# Substitutions in a nanobody against a Leptospira DUF3347 protein

The surface this nanobody covers on its target, a DUF3347 domain-containing protein from Leptospira, has two parts. One is a helical face of mixed charged, polar and aliphatic side chains. Beside it lie two short strands joined by a loop with exposed backbone groups.

Target sequence: MHLHFRILKISVLTTIFLSFGSAFAHKGKPTFVLEEFSRLTDRIDLENENRTDVSALETLLEKGGEKEKDSEVFRKALPLVRTLGRTSDPKIKQKLYSDLVSLFERILGYHDRSGAILYHCPKSGKEWITNSPNVQNPFDRRNPSCIQKME

Starting nanobody sequence: EVQLVESGGGVVQPGRSLRLSCAASGFTLSDYLMHWVRQAPGKGLEWIGNINGDGETDYNPSLKSLVTISRDDSTNTLYLQMNSLRAEDTAIYYCARALGSGYGYNPLRHVDSWGKGTLVTVSS

Computed backbone of the complex, before any changes:
């Protein structure tokens, strides 16, 4: 069991495939998608009428996942991310963002080293995912009165 | 102790309306997201809708024209108004407290408290 991630002890077969692992780690993996989604969470303006730059996240999702679960999540998330990038209406942005949170929650900790955590505000029922060391509520950044980890 | 107690169920004729109540104790309703959920005989759970602490509502699109969720903060009571009842609306109706919204893939993902349920039977 621990032998996979202690693979440096299975040296003969694993050393020649370092470039192999780098290619997989770069695209379609939950780590990179959740790191980018965390950056989106930290910058998205859910309160005002403006556009959201989703290009980095869209590119990662277009490459697809490697397993059944992350592939399903990425496939369902891609059209939501594309629509999010085309809309300026705060109510629609909040709904699309919330739908993305419910999808990406399924892969938190699933082949995932992003450190992303699910947060919520119980009063509003709003949820978000970020790995930021300085957590903000993206639904109410000026009054961040309701921020709790969903554990 | 968090408690949720539904009431107002019973036998009702098709085409009639019915209002269910959910009395909450141990917490303030307006501090949480609250759901209504039903389970018909032999079926899975069906999400009806929710109301958050700010009074915003969201509904299952298939039921939106037939139901209304409201809240009375002075009595800490949640309501479900159902109109034009049909035999297929026969179910146990539950209220539930949640920590967050699960729209799209599992709206009840973060439910932390359930009521006991109240039975509604729609029959002639």
């Amino acid at each position: 069991m621990h032998l996979h991630f202690r693979i440096l002890k299975i040296s003969v077969l694993t050393t020649i495939f370092l470039s192999f692992g780098s290619a997989f780690a770069h695209k379609g993996k939950p780590t990179f998608v959740l790191e980018e989604f965390s950056r989106l969470t930290d910058r998205i303006d859910l309160e005002n009428e403006n556009r959201t730059d989703v290009s980095a996240l869209e590119t990662l999702l277009e490459k697809g996942g490697e397993k059944e679960k992350d592939s399903e999540v990425f496939r369902k998330a891609l059209p939501l991310v594309r629509t999010l990038g085309r809309t300026s209406d705060p109510k629609i942005k909040q709904k699309l963002y919330s739908d993305l949170v419910s999808l990406f929650e399924r892969i938190l900790g699933y082949h995932d080293r992003s450190g992303a955590i699910l947060y919520h505000c119980p009063k509003s029922g709003k949820e978000w995912i970020t790995n930021s060391p300085n957590v903000q509520n993206p639904f109410d950044r000026r009054n961040p009165s309701c921020i709790q980890k969903m554990e | 102790e968090v408690q949720l107690v539904e009431s107002g169920g019973g036998v009702v004729q098709p085409g009639r309306s019915l209002r269910l109540s959910c009395a909450a104790s141990g917490f303030t309703l307006s501090d949480y997201l609250m759901h209504w959920v039903r389970q018909a005989p032999g079926k899975g759970l069906e999400w009806i809708g929710n109301i958050n602490g700010d009074g915003e509502t969201d509904y299952n699109p298939s039921l939106k024209s037939l139901v209304t969720i409201s809240r009375d903060d002075s009595t800490n009571t949640l309501y479900l108004q159902m109109n034009s009842l049909r035999a297929e609306d026969t179910a146990i109706y539950y209220c539930a407290r949640a920590l967050g919204s699960g729209y799209g893939y599992n709206p009840l993902r973060h439910v932390d408290s359930w009521g006991k349920g109240t039975l509604v039977t729609v029959s002639s």

All structures and binding outcomes here are computer predictions, not measurements. Residues are numbered sequentially along each chain, without an antibody numbering scheme.

In the starting design, which is the first lead, binder residues S30, D31, L33, N52, G53 and S101 hydrogen-bond to the target segment from P122 to G125. From the binder's CDR3, L99 rests against target H120 and M150, Y105 lies against target K76 and L103, and R109 and H110 engage the target's acidic E105 and E127. Each variant is built on the current lead and compared with it.

## D to I at position 31

Under this CDR1 substitution, predicted affinity goes down. Binder D31 makes a backbone-to-backbone hydrogen bond with target K123, whereas the isoleucine variant cannot be placed reliably on the target. Isoleucine has the same backbone groups, so its branched, nonpolar side chain may instead disturb the loop that presents them. D31 stays.

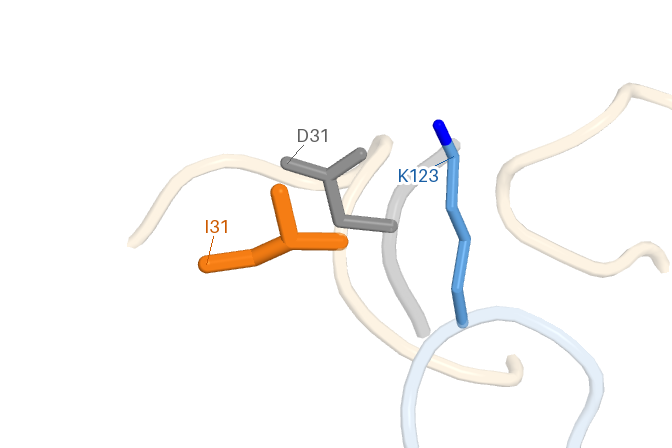
D to I at position 31 beside target K123, with the old side chain in gray, the new one in orange and the target in blue. Each close-up shows one of several predicted models, with close polar atoms joined by dashes; the text goes by what most predictions agree on, which may be fewer bonds.

## Y to Q at position 105

With glutamine at this CDR3 position, modelled binding appears essentially unaffected. The tyrosine lies against target K76 and L103, while glutamine only brushes target S102 and L103. Binder Y103 gains a contact with target S98, which may offset the loss of the ring. The current lead is unchanged.

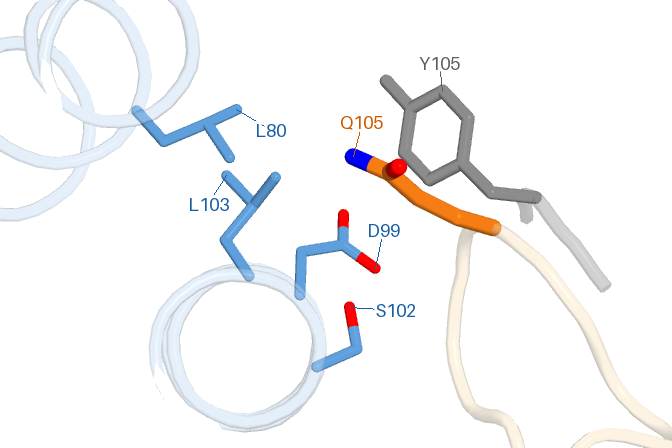
Y to Q at position 105 near target L80, D99, S102 and L103, with the old binder overlaid on the new pose.

## Y to F at position 103

This variant's computed affinity decreases. Binder Y103, in CDR3, only grazes target K95 and D99, yet removing its hydroxyl leaves no dependable binding arrangement. A polar tip may suit these charged neighbors, but such light contacts do not establish the cause. Tyrosine is retained.

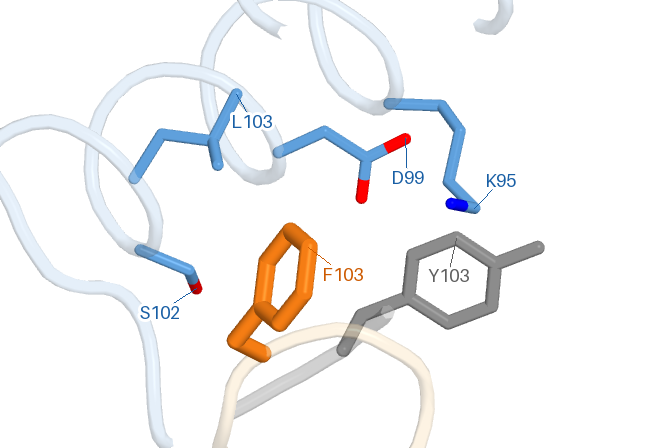
Y to F at position 103, with target K95, D99, S102 and L103.

## E to D at position 56

With aspartate in place in CDR2, the nanobody is expected to bind less well. The substitution keeps the charge and shortens the side chain by one methylene group. Binder E56 has no persistent target contact in the current lead, and the variant's placement is uncertain, so the contacts leave this result unexplained. E56 stays.

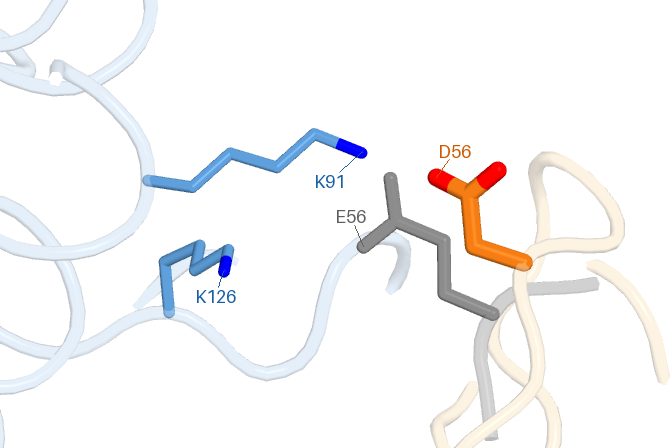
E to D at position 56, with target K91 and K126.

## H to R at position 110

The arginine variant roughly keeps its predicted affinity. In CDR3, the histidine's hydrogen bonds to target E105 and E127 become salt bridges, and contact with target M150 persists. Elsewhere, binder Y32, L99 and R109 lose their packing against target P122, M150 and E105, respectively. These losses may cancel the benefit of charge pairing, and the substitution is not adopted.

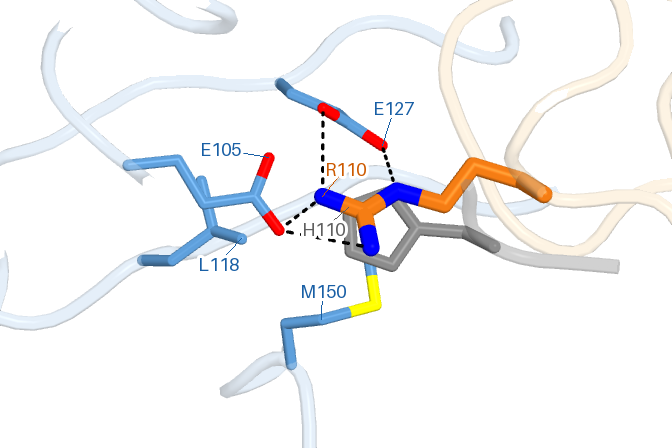
H to R at position 110, with target E105, L118, E127 and M150.

## Y to L at position 105

Under this substitution, predicted affinity rises sharply. Where tyrosine meets target K76 and L103, leucine settles against D99 and L103 on the target helix, with a backbone hydrogen bond to D99. Binder R109 loses its packing against target E105 but keeps the salt bridge.

A compact hydrophobic side chain probably lets CDR3 sit more snugly on the helix. Removing the ring seems insufficient by itself, since polar glutamine brings no gain. This variant becomes the current lead, and L105 is carried forward.

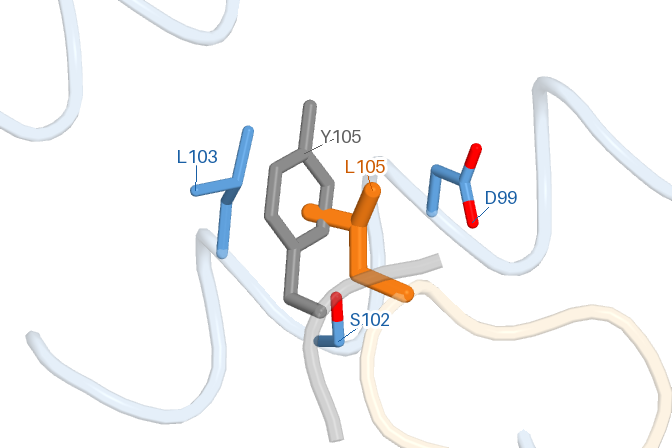
Y to L at position 105 near target D99, S102 and L103, with the old binder overlaid on the new pose.

## S to W at position 30

In the presence of tryptophan, modelled binding appears greatly diminished. Binder S30, in CDR1, has a backbone hydrogen bond with target K123, which gives way to a glancing contact. The bulky indole may keep the loop from the position that this bond requires. The current lead keeps serine.

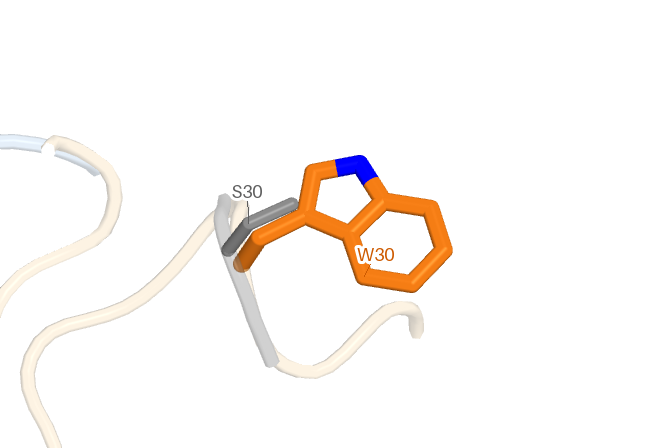
S to W at position 30, with no target residue near enough to be drawn.

## S to D at position 30

The aspartate variant's computed affinity decreases. The backbone hydrogen bond to target K123 survives, but the one between binder L105 and target D99 disappears. Taken with tryptophan, this suggests that a small, neutral residue here helps seat the whole nanobody. S30 again stays.

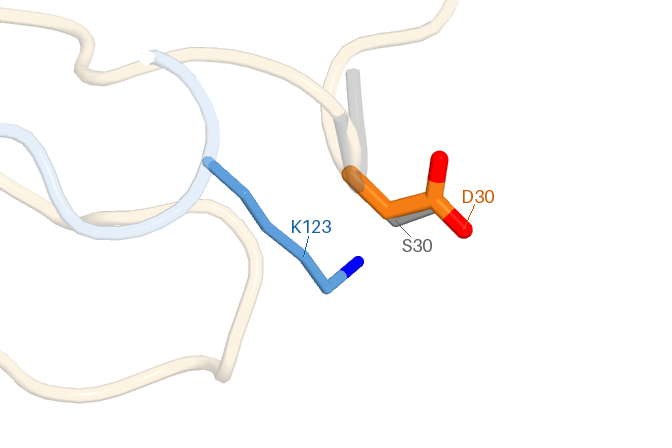
S to D at position 30, with target K123.

## G to Y at position 100

With tyrosine in place, the nanobody is expected to bind far less well. Binder G100, in CDR3, lightly touches target H120, G125, E127 and M150, and the variant has no well-defined bound position. A glycine so closely surrounded probably leaves no room for a ring, and it may also allow backbone angles that tyrosine disfavors. Glycine is retained.

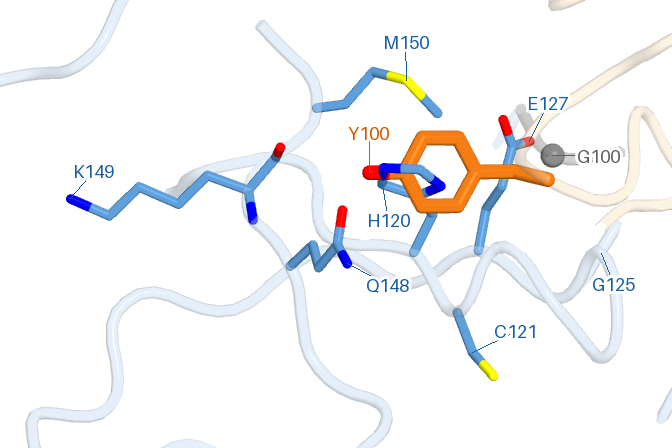
G to Y at position 100, overlaid on the earlier pose, among target residues including H120, G125, E127 and M150.

## Y to R at position 103

The arginine variant loses much of its predicted affinity. In the current lead, binder Y103 leans against target K95, whereas arginine yields no trustworthy arrangement of the complex. A ring can lie along a lysine's hydrocarbon stem, while a positive side chain may be repelled by its tip. The substitution is dropped.

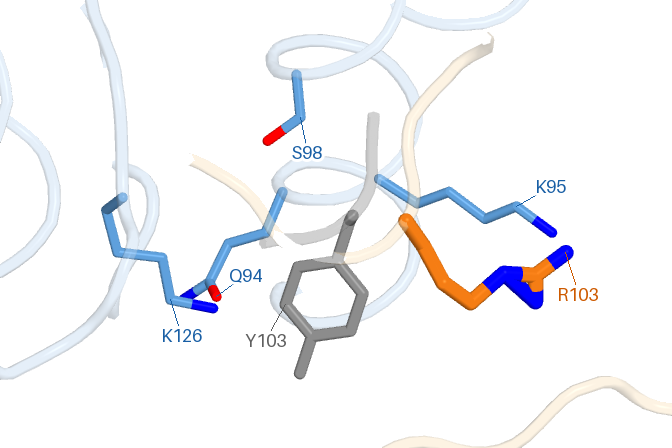
Y to R at position 103, overlaid on the earlier pose, with target Q94, K95, S98 and K126.

## Y to V at position 103

With this substitution, computed affinity falls steeply. Valine only skims target K95, S98 and D99, in place of tyrosine's firmer contact with K95. The backbone hydrogen bonds from binder S30 to target K123 and from binder L105 to target D99 also vanish. Valine seems too short to brace the interface, and Y103 stays.

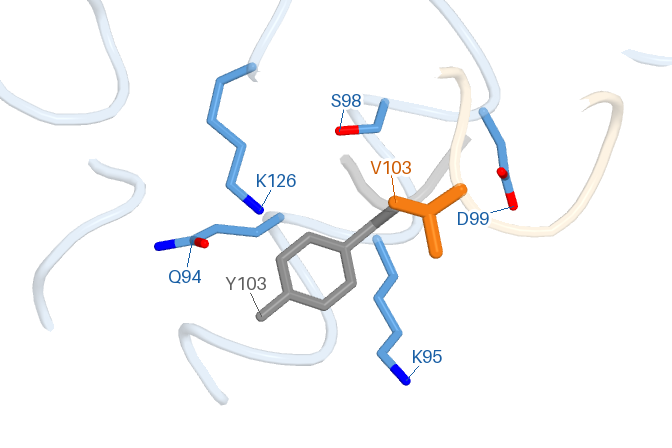
Y to V at position 103, with target Q94, K95, S98, D99 and K126.

## R to E at position 109

With this charge reversal in CDR3, modelled binding appears much weaker. Binder R109 rests against target S102 and forms salt bridges with target E105 and E127. Glutamate forfeits these and brings a negative charge close to E105. Binder L105 gains packing against target S102 but loses its hydrogen bond to target D99. Exchanging attraction for repulsion is the likely cause, and R109 is kept.

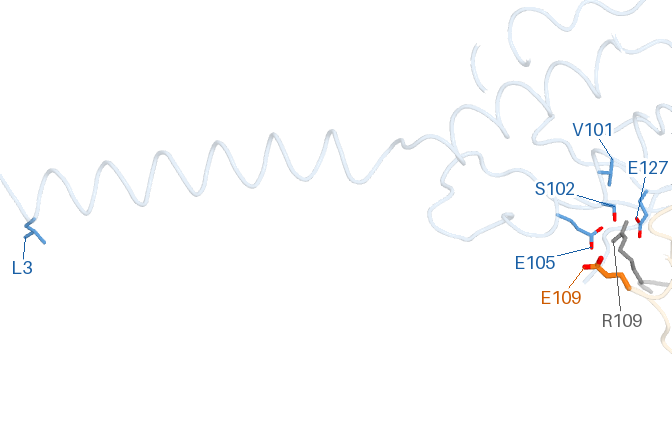
R to E at position 109, with target residues including S102, E105 and E127.

## Y to D at position 103

This variant's predicted affinity decreases greatly. Aspartate lies against target S102 instead of K95, forming no salt bridge with the lysine. Binder S30 loses its hydrogen bond to target K123, and binder L105 loses both its hydrogen bond and its packing with target D99. A complementary charge appears to be no replacement for tyrosine's shape and reach. The current lead stands.

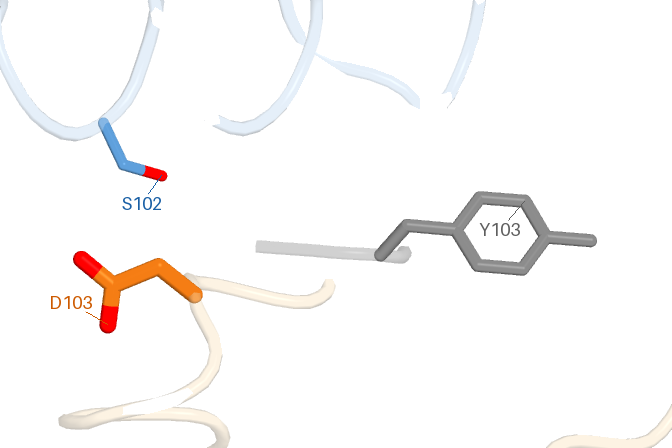
Y to D at position 103 near target S102, with the old binder overlaid on the new pose.

## L to G at position 105

With glycine in place, the nanobody is expected to bind much more weakly. The side chain that fits against target D99 and L103 is gone, and the variant's placement becomes uncertain. Although glycine could still form a backbone hydrogen bond, it offers little nonpolar surface and probably loosens the loop. L105 stays.

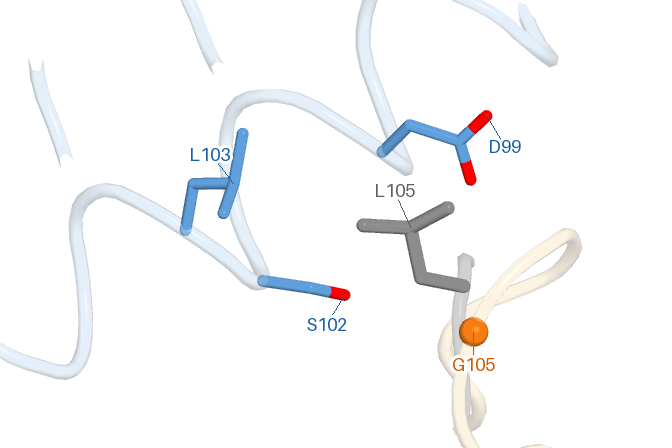
L to G at position 105, with target D99, S102 and L103.

## G to K at position 102

The lysine variant gains predicted affinity. Binder G102, in CDR3, has no lasting target contact, whereas K102 makes a backbone-to-backbone hydrogen bond with target G125 and lies against G125 and K126. Binder S101 adds a backbone hydrogen bond to target E127, and binder E56 and D58 form salt bridges with target K126 and K95, respectively. In exchange, binder Y32 loses its packing against target P122, and binder H110 its hydrogen bond to target E127.

The new lysine forms no salt bridge with the target itself, so the gain plausibly comes from packing and a better-aligned backbone. This variant, carrying both K102 and L105, becomes the current lead.

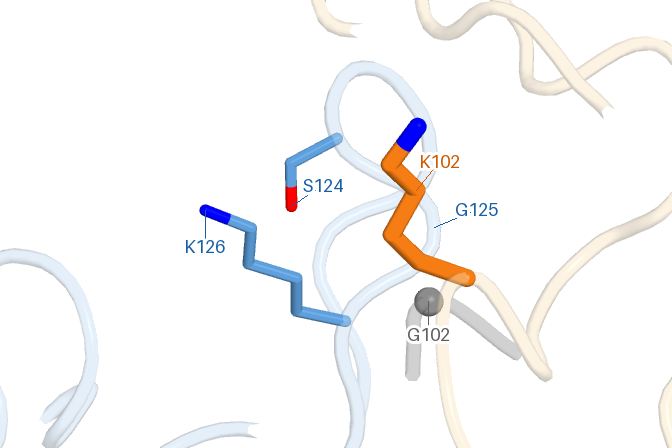
G to K at position 102, with target S124, G125 and K126.

## L to D at position 105

Under this substitution, computed affinity drops sharply. Binder L105 now has backbone hydrogen bonds to target D99 and S102 and nestles against D99 and L103. The aspartate variant has no reliable bound arrangement. Despite its similar branching, aspartate would put a negative charge beside an acid and a hydrophobic residue, probably suiting neither. Leucine is retained.

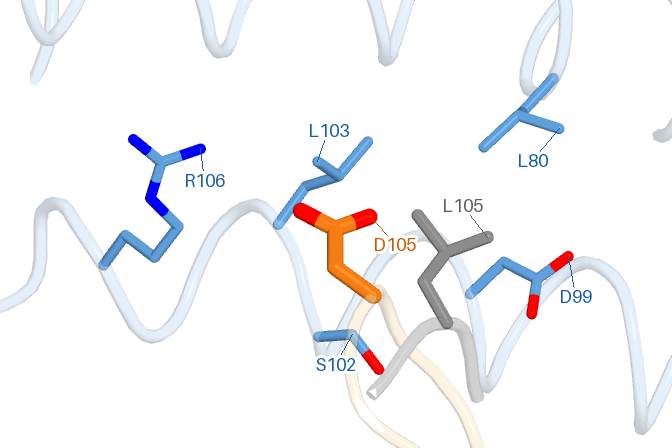
L to D at position 105, overlaid on the earlier pose, with target L80, D99, S102, L103 and R106.

## E to W at position 56

In the presence of tryptophan, modelled binding appears greatly reduced. Binder E56 pairs with target K126 in the current lead, and the variant cannot be positioned with confidence. A neutral indole cannot preserve that salt bridge, and its bulk may add to the cost. E56 stays.

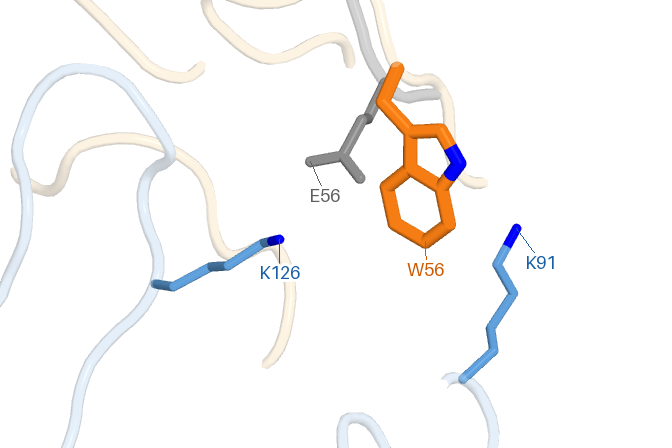
E to W at position 56, overlaid on the earlier pose, with target K91 and K126.

## E to Y at position 56

The tyrosine variant's predicted affinity decreases steeply. It too removes the charge that pairs with target K126 and leaves the complex poorly defined. Since aspartate also fares worse in the starting design, before that bridge appears, glutamate's length may matter as well as its charge. The substitution is not adopted.

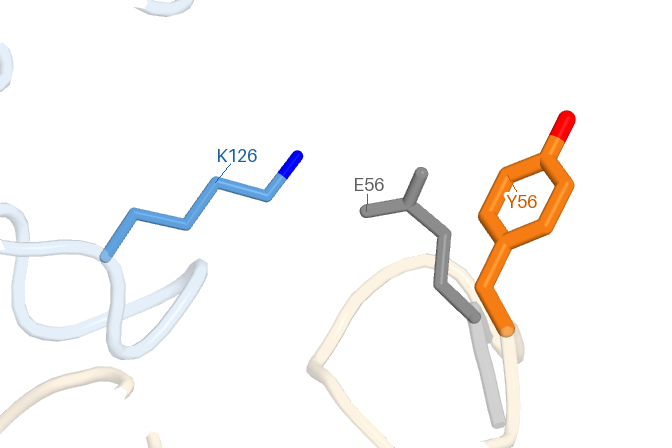
E to Y at position 56, overlaid on the earlier pose, with target K126.

## The design with Y to L at position 105 and G to K at position 102

The best design overall carries these two CDR3 substitutions. It is predicted to bind far better than the starting nanobody, and its interface is modelled with confidence.

Final sequence: EVQLVESGGGVVQPGRSLRLSCAASGFTLSDYLMHWVRQAPGKGLEWIGNINGDGETDYNPSLKSLVTISRDDSTNTLYLQMNSLRAEDTAIYYCARALGSKYGLNPLRHVDSWGKGTLVTVSS

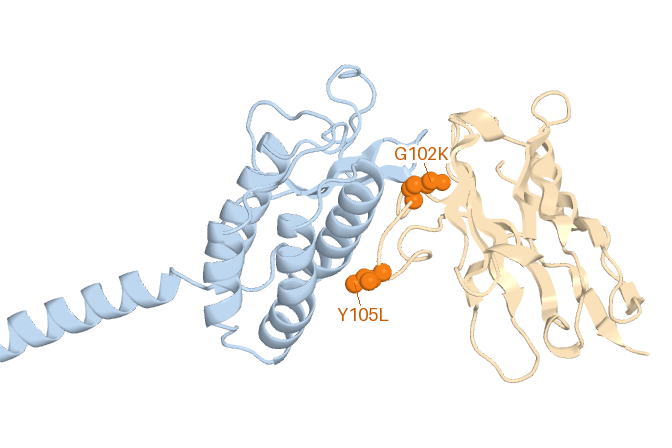
The whole final complex, with the target in pale blue, the binder in pale orange and the substituted side chains K102 and L105 as orange spheres.

## What this target asks of a binder

Along the target segment from K123 to E127, the predictions favor backbone hydrogen bonding, involving binder S30, D31, N52, G53, S101 and K102. They prefer a small, neutral serine at position 30, aspartate over isoleucine at 31, and lysine over glycine at 102. Nearby, binder L99 covers target H120 and M150, and glycine suits the close quarters at position 100.

On the target helix, they favor a compact hydrophobic leucine at binder position 105, against target D99 and L103. At binder position 103, tyrosine lies along target Q94, K95 and S98 and is preferred to every replacement tried, even phenylalanine.

Around these contacts, they favor matched charges: binder R109 with target E105 and E127, binder E56 with target K126, and binder D58 with target K95. Binder position 110 accepts histidine or arginine, at least in the starting design. The predictions argue against large rings at binder positions 30, 56 and 100, acids at 30, 103, 105 and 109, a shortened acid at 56, and removal of the side chain at 105.